User: The target is a bacterial BrnT family toxin, and the binder is a nanobody.

Target sequence: MPYSYIFSWDSNKAIINERKHKVTFEIASQVFKDPNALTIFDDENSVDEERWITLGRVKPKGLLLVIHTYLEYNAEQSLIRIISARKATKRETNDYQGDLR

Starting nanobody: EVQLVESGGGVVQPGGSLRLSCAASGFTLSSGINYWYRQAAGIERELIASIYPRGGTRYVDSVKGRFTISRDNSENTMYLQMNSLRAEDTGLYYCAKLDMDDGGRVNLPPRIYYWGQGTLVTVSS

Predicted structure:
Amino acid sequence: MPYSYIFSWDSNKAIINERKHKVTFEIASQVFKDPNALTIFDDENSVDEERWITLGRVKPKGLLLVIHTYLEYNAEQSLIRIISARKATKRETNDYQGDLR
Amino acid sequence: EVQLVESGGGVVQPGGSLRLSCAASGFTLSSGINYWYRQAAGIERELIASIYPRGGTRYVDSVKGRFTISRDNSENTMYLQMNSLRAEDTGLYYCAKLDMDDGGRVNLPPRIYYWGQGTLVTVSS
């Protein structure tokens, strides 16, 4: 069975993020379709919830950096709450390109 | 050989306390995220507590304030202190580890491959 993600987010944070970064959370969720996505546990900011950083390519927006939570719900599904999303910086783009598989 | 072995389960009355242990061998617990899960009969496994490599912790609401996760890196052992136990806390308790590389990177989807065999906690009057 294919593995799937269930996405959620705070609607007010989504509005603020779109105004600030010009990225919707709907678009941001598509980074998880990038087979070359770079996903890193954000230990420094994982205080009272598990936080992750995913860097992935989304057409036509390009490379996005998405901060999110992660919870394995069962063997076939995970819950992902999107916290923020923005376009990647030059440094982050270099990290993505240098880490291609 | 990689192993997680739980211990400390038993029978306790409501309001009682138990301390569970999870001893790891073959790998370092603090190199990934460590979890306690529980499973009551007829229900899917439920995450109850997490401890991160740098020591941050997270609890589900149903155990917050009653349970405390901790880790002793020198003993490569994780603990769950369970206080004010209730009948609904009855179940099989598992420890688990989500592994990652030195930079914290995981493959998508991040999956828990390392599970213990479980220790039974029964809270009964």
């Amino acid at each position: 069975m294919p593995y799937s993600y269930i996405f959620s987010w705070d609607s007010n944070k989504a509005i603020i993020n779109e105004r600030k970064h010009k990225v919707t959370f709907e678009i941001a969720s598509q980074v998880f379709k990038d087979p070359n996505a770079l996903t890193i546990f954000d230990d420094e900011n994982s205080v009272d919830e598990e936080r992750w950083i995913t860097l992935g390519r989304v057409k036509p927006k390009g490379l996005l950096l998405v901060i999110h939570t992660y919870l394995e719900y069962n063997a076939e599904q995970s819950l992902i709450r999107i916290i923020s999303a923005r376009k990647a910086t030059k440094r982050e783009t270099n990290d993505y390109q240098g880490d291609l598989r | 050989e990689v192993q997680l072995v739980e211990s400390g389960g038993g029978v306790v009355q409501p309001g009682g306390s138990l301390r569970l242990s999870c001893a790891a061998s073959g790998f370092t617990l603090s190199s990934g995220i460590n979890y306690w899960y529980r499973q009551a009969a007829g229900i899917e496994r439920e995450l109850i507590a997490s401890i991160y490599p740098r020591g941050g912790t997270r609890y589900v609401d149903s155990v917050k304030g009653r349970f405390t996760i901790s880790r002793d890196n020198s003993e490569n052992t994780m603990y769950l202190q369970m206080n004010s136990l209730r009948a609904e806390d009855t179940g099989l308790y598992y420890c688990a580890k989500l592994d990652m590389d030195d930079g914290g990177r995981v493959n998508l989807p991040p999956r828990i491959y390392y599970w213990g065999q479980g220790t039974l906690v029964t809270v009964s009057s």

Model: The binding outcomes here rest on predicted interface structures, so both are computed rather than measured.

User: With each chain numbered sequentially, the binder's R105, in CDR3, lies against target L38 and I40 and forms a salt bridge with D99. Would you expect R105I to destabilise the complex?

Model: No, predicted stability stays about the same. Isoleucine keeps only the L38 contact, while elsewhere binder Y37 gains a hydrogen bond to target E72. The salt bridge seems dispensable in this setting. The starting design remains the reference, the best design so far.

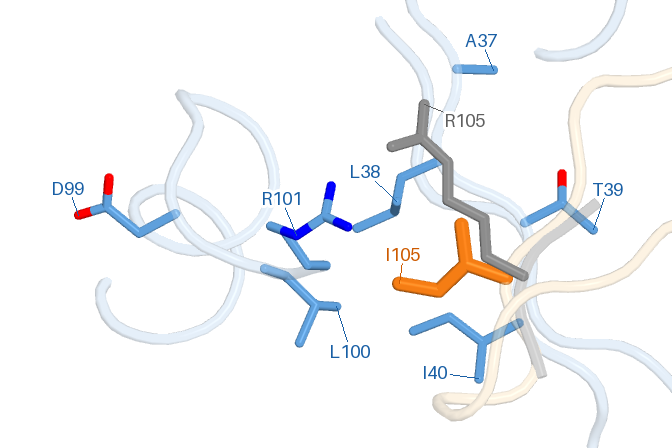
R105I, with the old side chain in gray, the new one in orange, and target residues including L38, I40 and D99 in blue. Dashes in these pictures mark polar contacts in a single prediction; the text goes by what most predictions agree on, which may be fewer bonds.

User: Binder Y52, in CDR2, touches target F41 and S46. Could Y52F give the binder a tighter hold?

Model: No, the modelled hold is similar. Phenylalanine keeps both contacts and also reaches target E49 and E50, which suggests the ring does the job without the hydroxyl. The mutation is not kept.

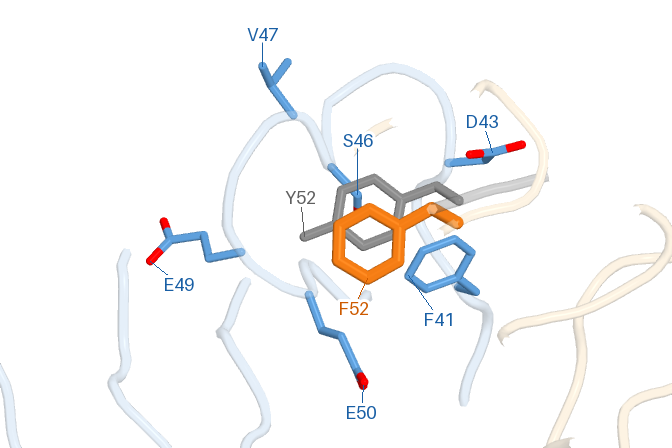
Y52F beside target F41, S46, E49 and E50.

User: In CDR3, binder P110 rests on target Y70 and hydrogen-bonds to it through the backbone. Could P110I cost the binder some of its grip?

Model: No, the predicted grip tightens. Isoleucine nestles against target T39, W52 and Y70, and its backbone hydrogen-bonds to Y3 and Y5. Binder R111 also gains a hydrogen bond to the backbone of target A75. The branched hydrophobic side chain probably covers this aromatic patch better than proline's compact ring. This mutant becomes the reference.

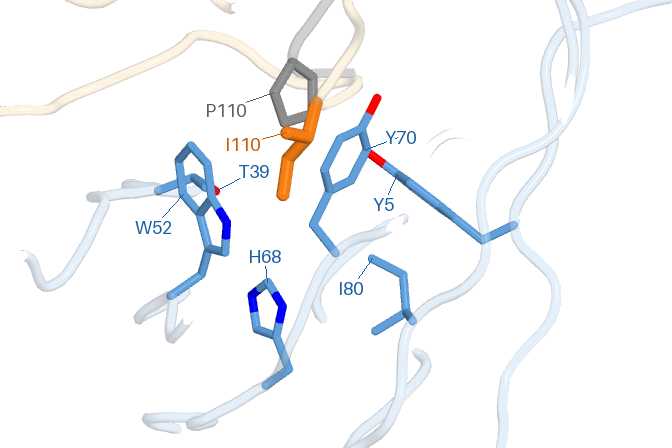
P110I among target Y5, T39, W52 and Y70.

User: Binder S31, in CDR1, has no steady contact with the target. Would you expect S31T to make the complex less stable?

Model: No, computed stability is much the same. Threonine makes no lasting contact either, so its extra methyl group presumably has nothing to act on. The reference keeps serine.

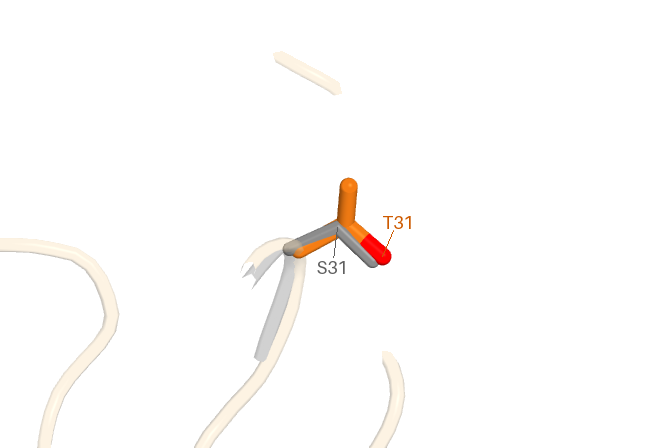
S31T, with no target residue near enough to be drawn.

User: Binder R111, in CDR3, leans on target Y3 and hydrogen-bonds to the backbone of A75. Could R111W tighten the hold?

Model: No, the predicted hold is far looser. Tryptophan hydrogen-bonds to target Y5 and settles against T39, W52 and Y70, the patch that binder I110 uses in the reference. I110 loses its backbone bond to Y5, and binder P109 leaves target Y3. The large ring probably competes with its neighbour and rearranges the loop, so its new contacts come at a cost. R111 stays.

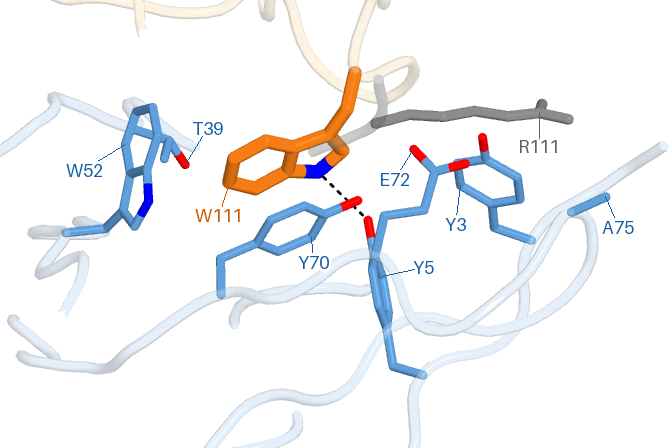
R111W with target Y3, Y5, T39, W52, Y70 and A75.

User: Binder G103, in CDR3, only grazes target I40. Could G103D weaken the grip?

Model: No, the grip is expected to stay as before. Aspartate brushes I40 just as lightly, so the added charge apparently finds neither a partner nor an obstacle. The reference is unchanged.

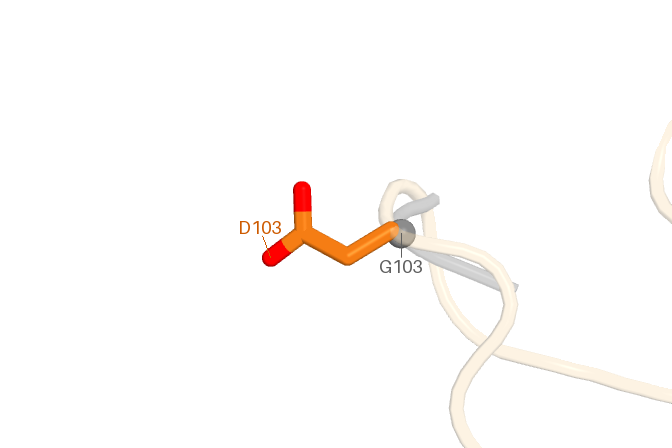
G103D, with no target residue close enough to show.

User: Back at binder R111, with its contacts to target Y3 and A75, would you expect R111V to destabilise the complex?

Model: No, the complex is predicted to be about as stable. Valine still touches Y3 but gives up the A75 bond, and binder I110 gains a backbone hydrogen bond to target Y70. The positive charge seems unnecessary here, which points to bulk as tryptophan's problem. The reference retains arginine.

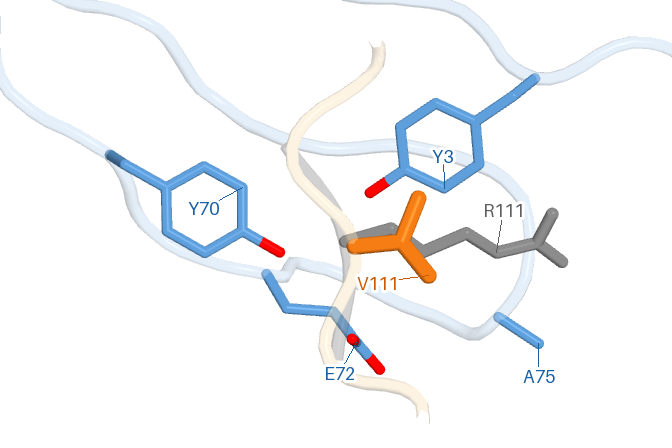
R111V near target Y3, Y70, E72 and A75.

User: Binder D101, in CDR3, makes no consistent contact with the target. Could D101E give a tighter hold?

Model: Yes, the modelled hold is tighter. Glutamate forms a salt bridge with the target's R101, probably because its extra methylene carries the charge within reach. Binder I110 also gains a backbone bond to target Y70, although some packing on target E50, L71 and E72 is lost. This mutant, carrying P110I and D101E, is the new reference.

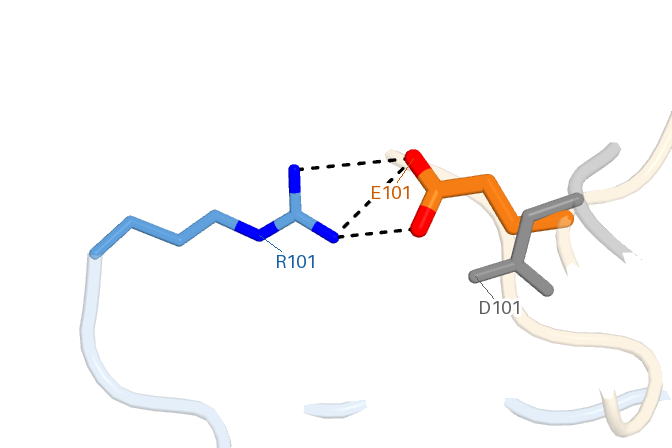
D101E in the binder, with the target's R101.

User: Binder S31 still has no steady partner on the target. Could S31T cost this reference some grip?

Model: No, the predicted grip is again about the same. Threonine still does not engage the target, consistent with a position outside the interface. It is not carried forward.

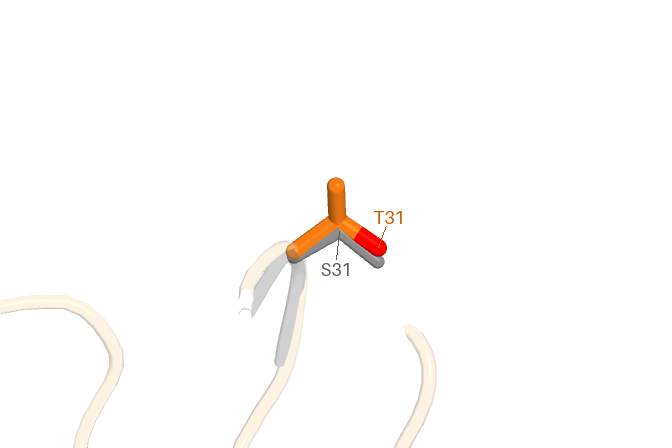
S31T, with no target residue within drawing distance.

User: Binder I110 now sits against target W52 and Y70, with a backbone hydrogen bond to Y70. Would you expect the reversal, I110P, to destabilise the complex?

Model: Yes, the predicted destabilisation is large. Proline touches only Y70, losing both the W52 contact and the hydrogen bond. Farther away, binder R54 loses a salt bridge with target D43. Proline restricts the backbone, lacks an amide hydrogen and has little reach, any of which could contribute. Isoleucine stays.

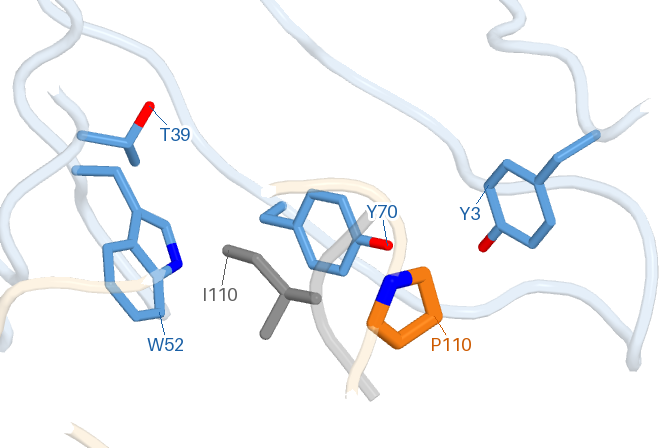
I110P with target Y3, T39, W52 and Y70.

User: Binder R105 now contacts target L38, forms a salt bridge with D99 and lies against the target's like-charged R101. Could R105V strengthen the hold?

Model: No, the computed hold is looser. Valine merely skims target L38, T39 and I40, and the bond from binder I110 to target Y70 disappears. Losing the D99 salt bridge cannot be the whole explanation, since R105I lost it without a clear cost. Valine may be too short to rest on L38, though the two mutations were made in different references. R105 is retained.

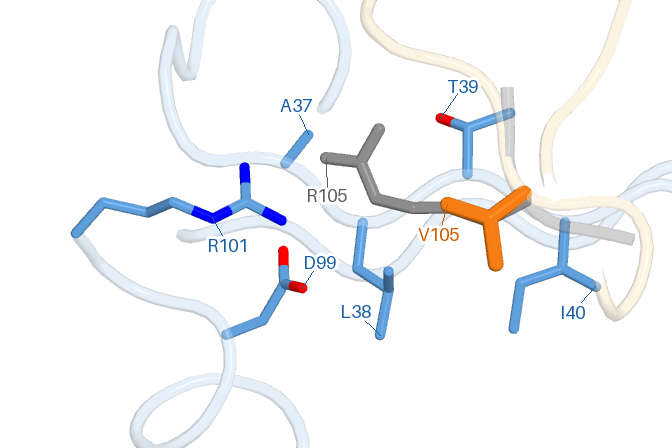
R105V alongside target L38, T39, I40, D99 and R101.

User: Binder E101 has its salt bridge with target R101. Could E101P cost the binder some grip?

Model: Yes, the predicted grip loosens. Proline makes no steady contact, and the other contacts are unchanged. Together with the aspartate result, this suggests that the position needs both a negative charge and enough length to deliver it. The reference keeps glutamate.

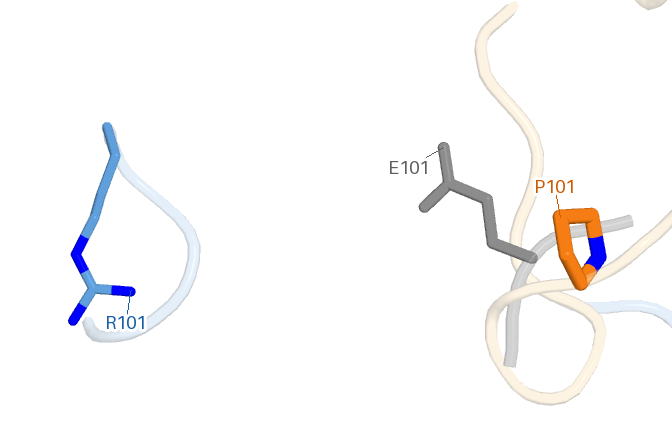
E101P in the binder, shown with target R101.

User: Binder I112, in CDR3, makes only glancing contact with target E72. Would you expect I112N to destabilise the complex?

Model: No, modelled stability is similar. Asparagine has no steady target contact. Elsewhere, binder Y37 gains a hydrogen bond to E72 while binder M100 leaves target F41, among other shifts that may roughly cancel. The mutation is not adopted.

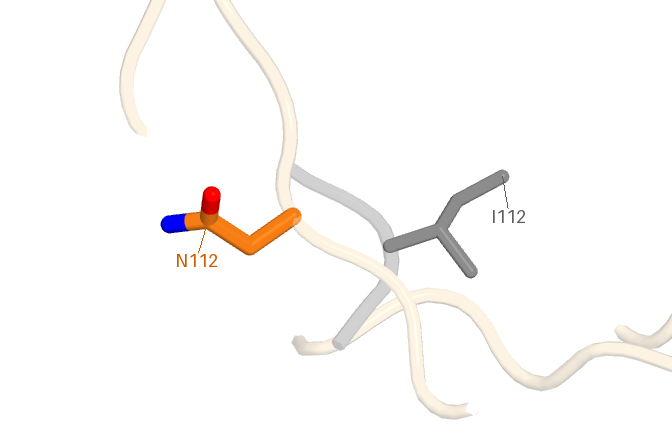
I112N, with the old binder laid onto the new pose and no target residue close enough to draw.

User: Binder R58, in CDR2, lies against target D48 and E49. Could R58G give the binder a firmer hold?

Model: Yes, the predicted hold is firmer. Glycine hardly reaches D48, but binder Y35 regains its packing against target E50, and the binder's framework residue L47 returns to target L71. The local contacts do not explain the gain, since arginine would seem to suit two acidic neighbours. Removing its bulk may let the surrounding surface settle closer. R58G joins P110I and D101E in the reference.

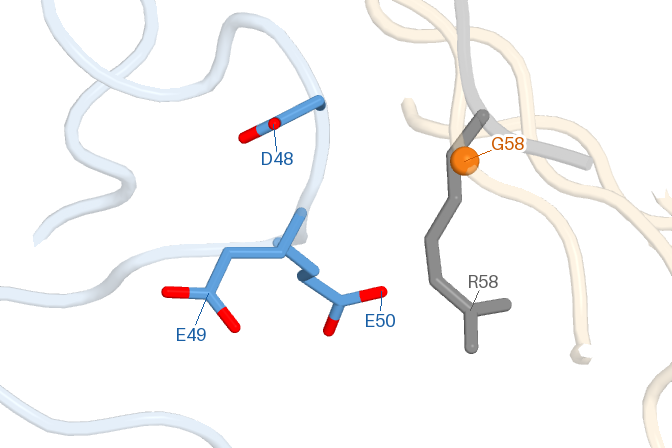
R58G next to target D48, E49 and E50.

User: Binder I33, in CDR1, is tucked against target F41, E50 and W52. Could I33D cost some of the grip?

Model: Yes, the predicted grip is far weaker. The mutant cannot be placed reliably on the target, so there are no new contacts to describe. A plausible reason is that aspartate removes hydrophobic packing against two aromatic rings and puts a negative charge beside E50. I33 stays.

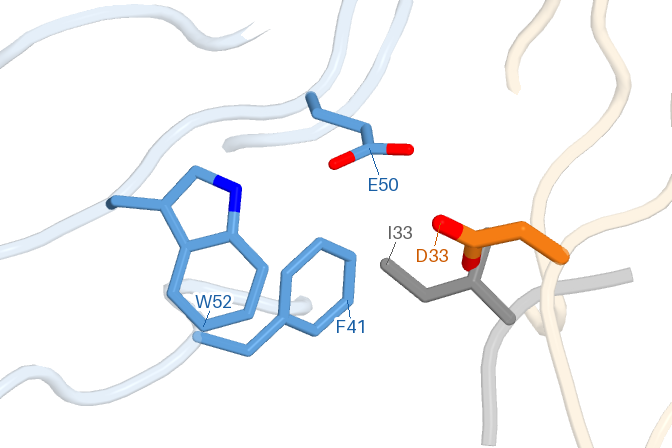
I33D with target F41, E50 and W52.

User: Binder G104, in CDR3, shares a backbone-to-backbone hydrogen bond with target F41. Would you expect G104K to lower the stability of the complex?

Model: Yes, the complex is predicted to be less stable. Lysine keeps that bond and adds contact with target I40, while binder R105 loses its packing against target R101. These changes offer no clear explanation, but glycine may allow a backbone shape that lysine adopts less easily. The reference keeps glycine.

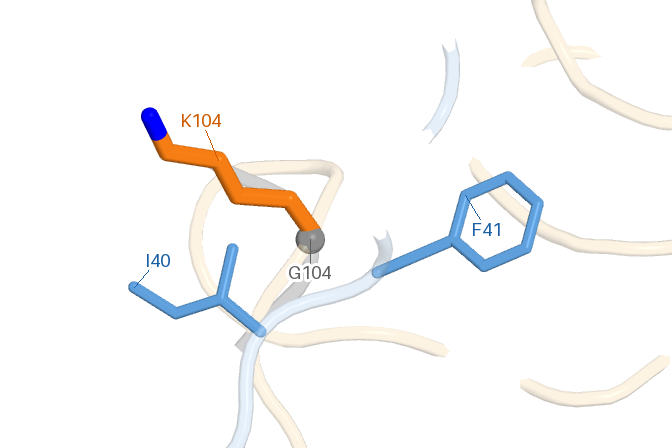
G104K beside target I40 and F41.

User: Binder I110 still contacts target W52 and Y70 and hydrogen-bonds to Y70. Could I110Y give a tighter hold on those rings?

Model: No, the modelled hold loosens. Tyrosine leaves both and touches target Y3 instead. Binder R111 moves onto Y70 and forms a salt bridge with target E50, while binder I33 loses contact with E50. The ring is probably too large for the space isoleucine fills, so the binder shifts. The reference stands.

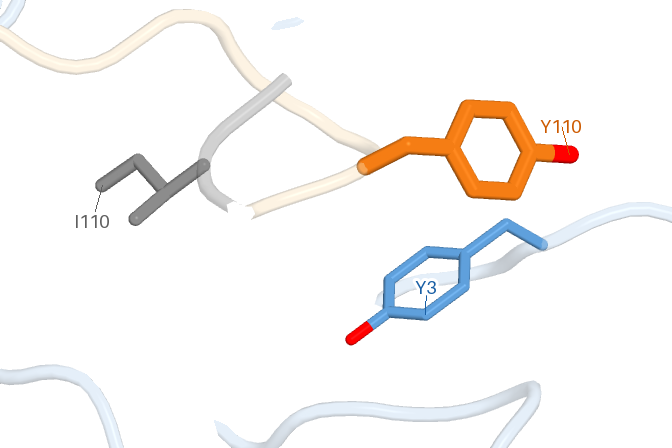
I110Y near target Y3, with the old binder laid onto the new pose.

User: Starting from those same contacts with target W52 and Y70, could I110G cost the binder some grip?

Model: Yes, the grip is expected to loosen. Glycine has no steady target contact, and the losses spread: binder M100 leaves target F41, binder L47 leaves target L71, and binder E101 loses its salt bridge. This suggests that isoleucine helps anchor the whole loop, and it stays in the reference.

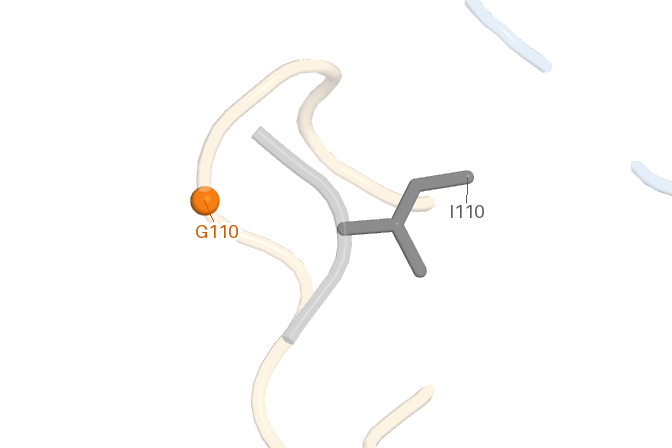
I110G, with the old binder overlaid on the new pose and no target residue near enough to show.

User: Which design ranks best overall?

Model: The mutant combining R58G, D101E and P110I. It is predicted to bind far better than the starting design, and its interface is modelled with confidence.

Its sequence: EVQLVESGGGVVQPGGSLRLSCAASGFTLSSGINYWYRQAAGIERELIASIYPRGGTGYVDSVKGRFTISRDNSENTMYLQMNSLRAEDTGLYYCAKLDMEDGGRVNLPIRIYYWGQGTLVTVSS

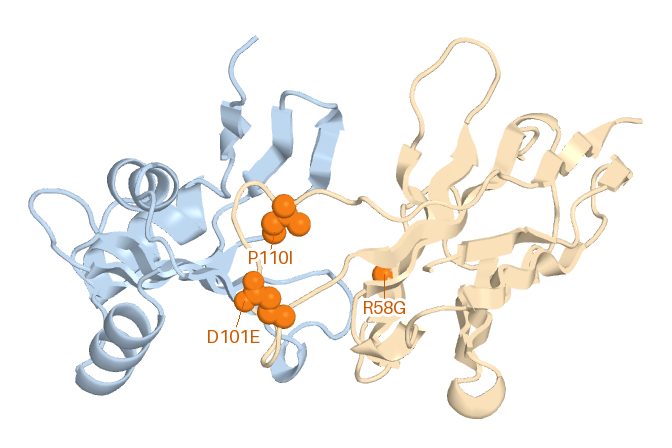
The final complex, with the target in pale blue, the binder in pale orange, and R58G, D101E and P110I marked by orange spheres.

User: What does this target want from a binder?

Model: The predictions favor hydrophobic side chains of the right size against target F41, W52 and Y70. Binder I33 covers the first two and I110 the last two, with binder Y52, L98, M100 and V106 adding contacts around them. At position 110, isoleucine outranks proline, tyrosine and glycine. Binder G104 and V106 pair their backbones with target F41 and T39, and glycine is preferred to lysine at 104.

Around that core, the predictions favor glutamate at binder position 101 to reach target R101, glycine over arginine at binder position 58, and arginine over valine at 105. The binder mutations S31T, Y52F, G103D, R105I, R111V and I112N make little predicted difference where they are tried. The choices to avoid most are aspartate at 33, proline at 110 and tryptophan at 111, each of which appears to disturb the fit against the target's aromatic surface.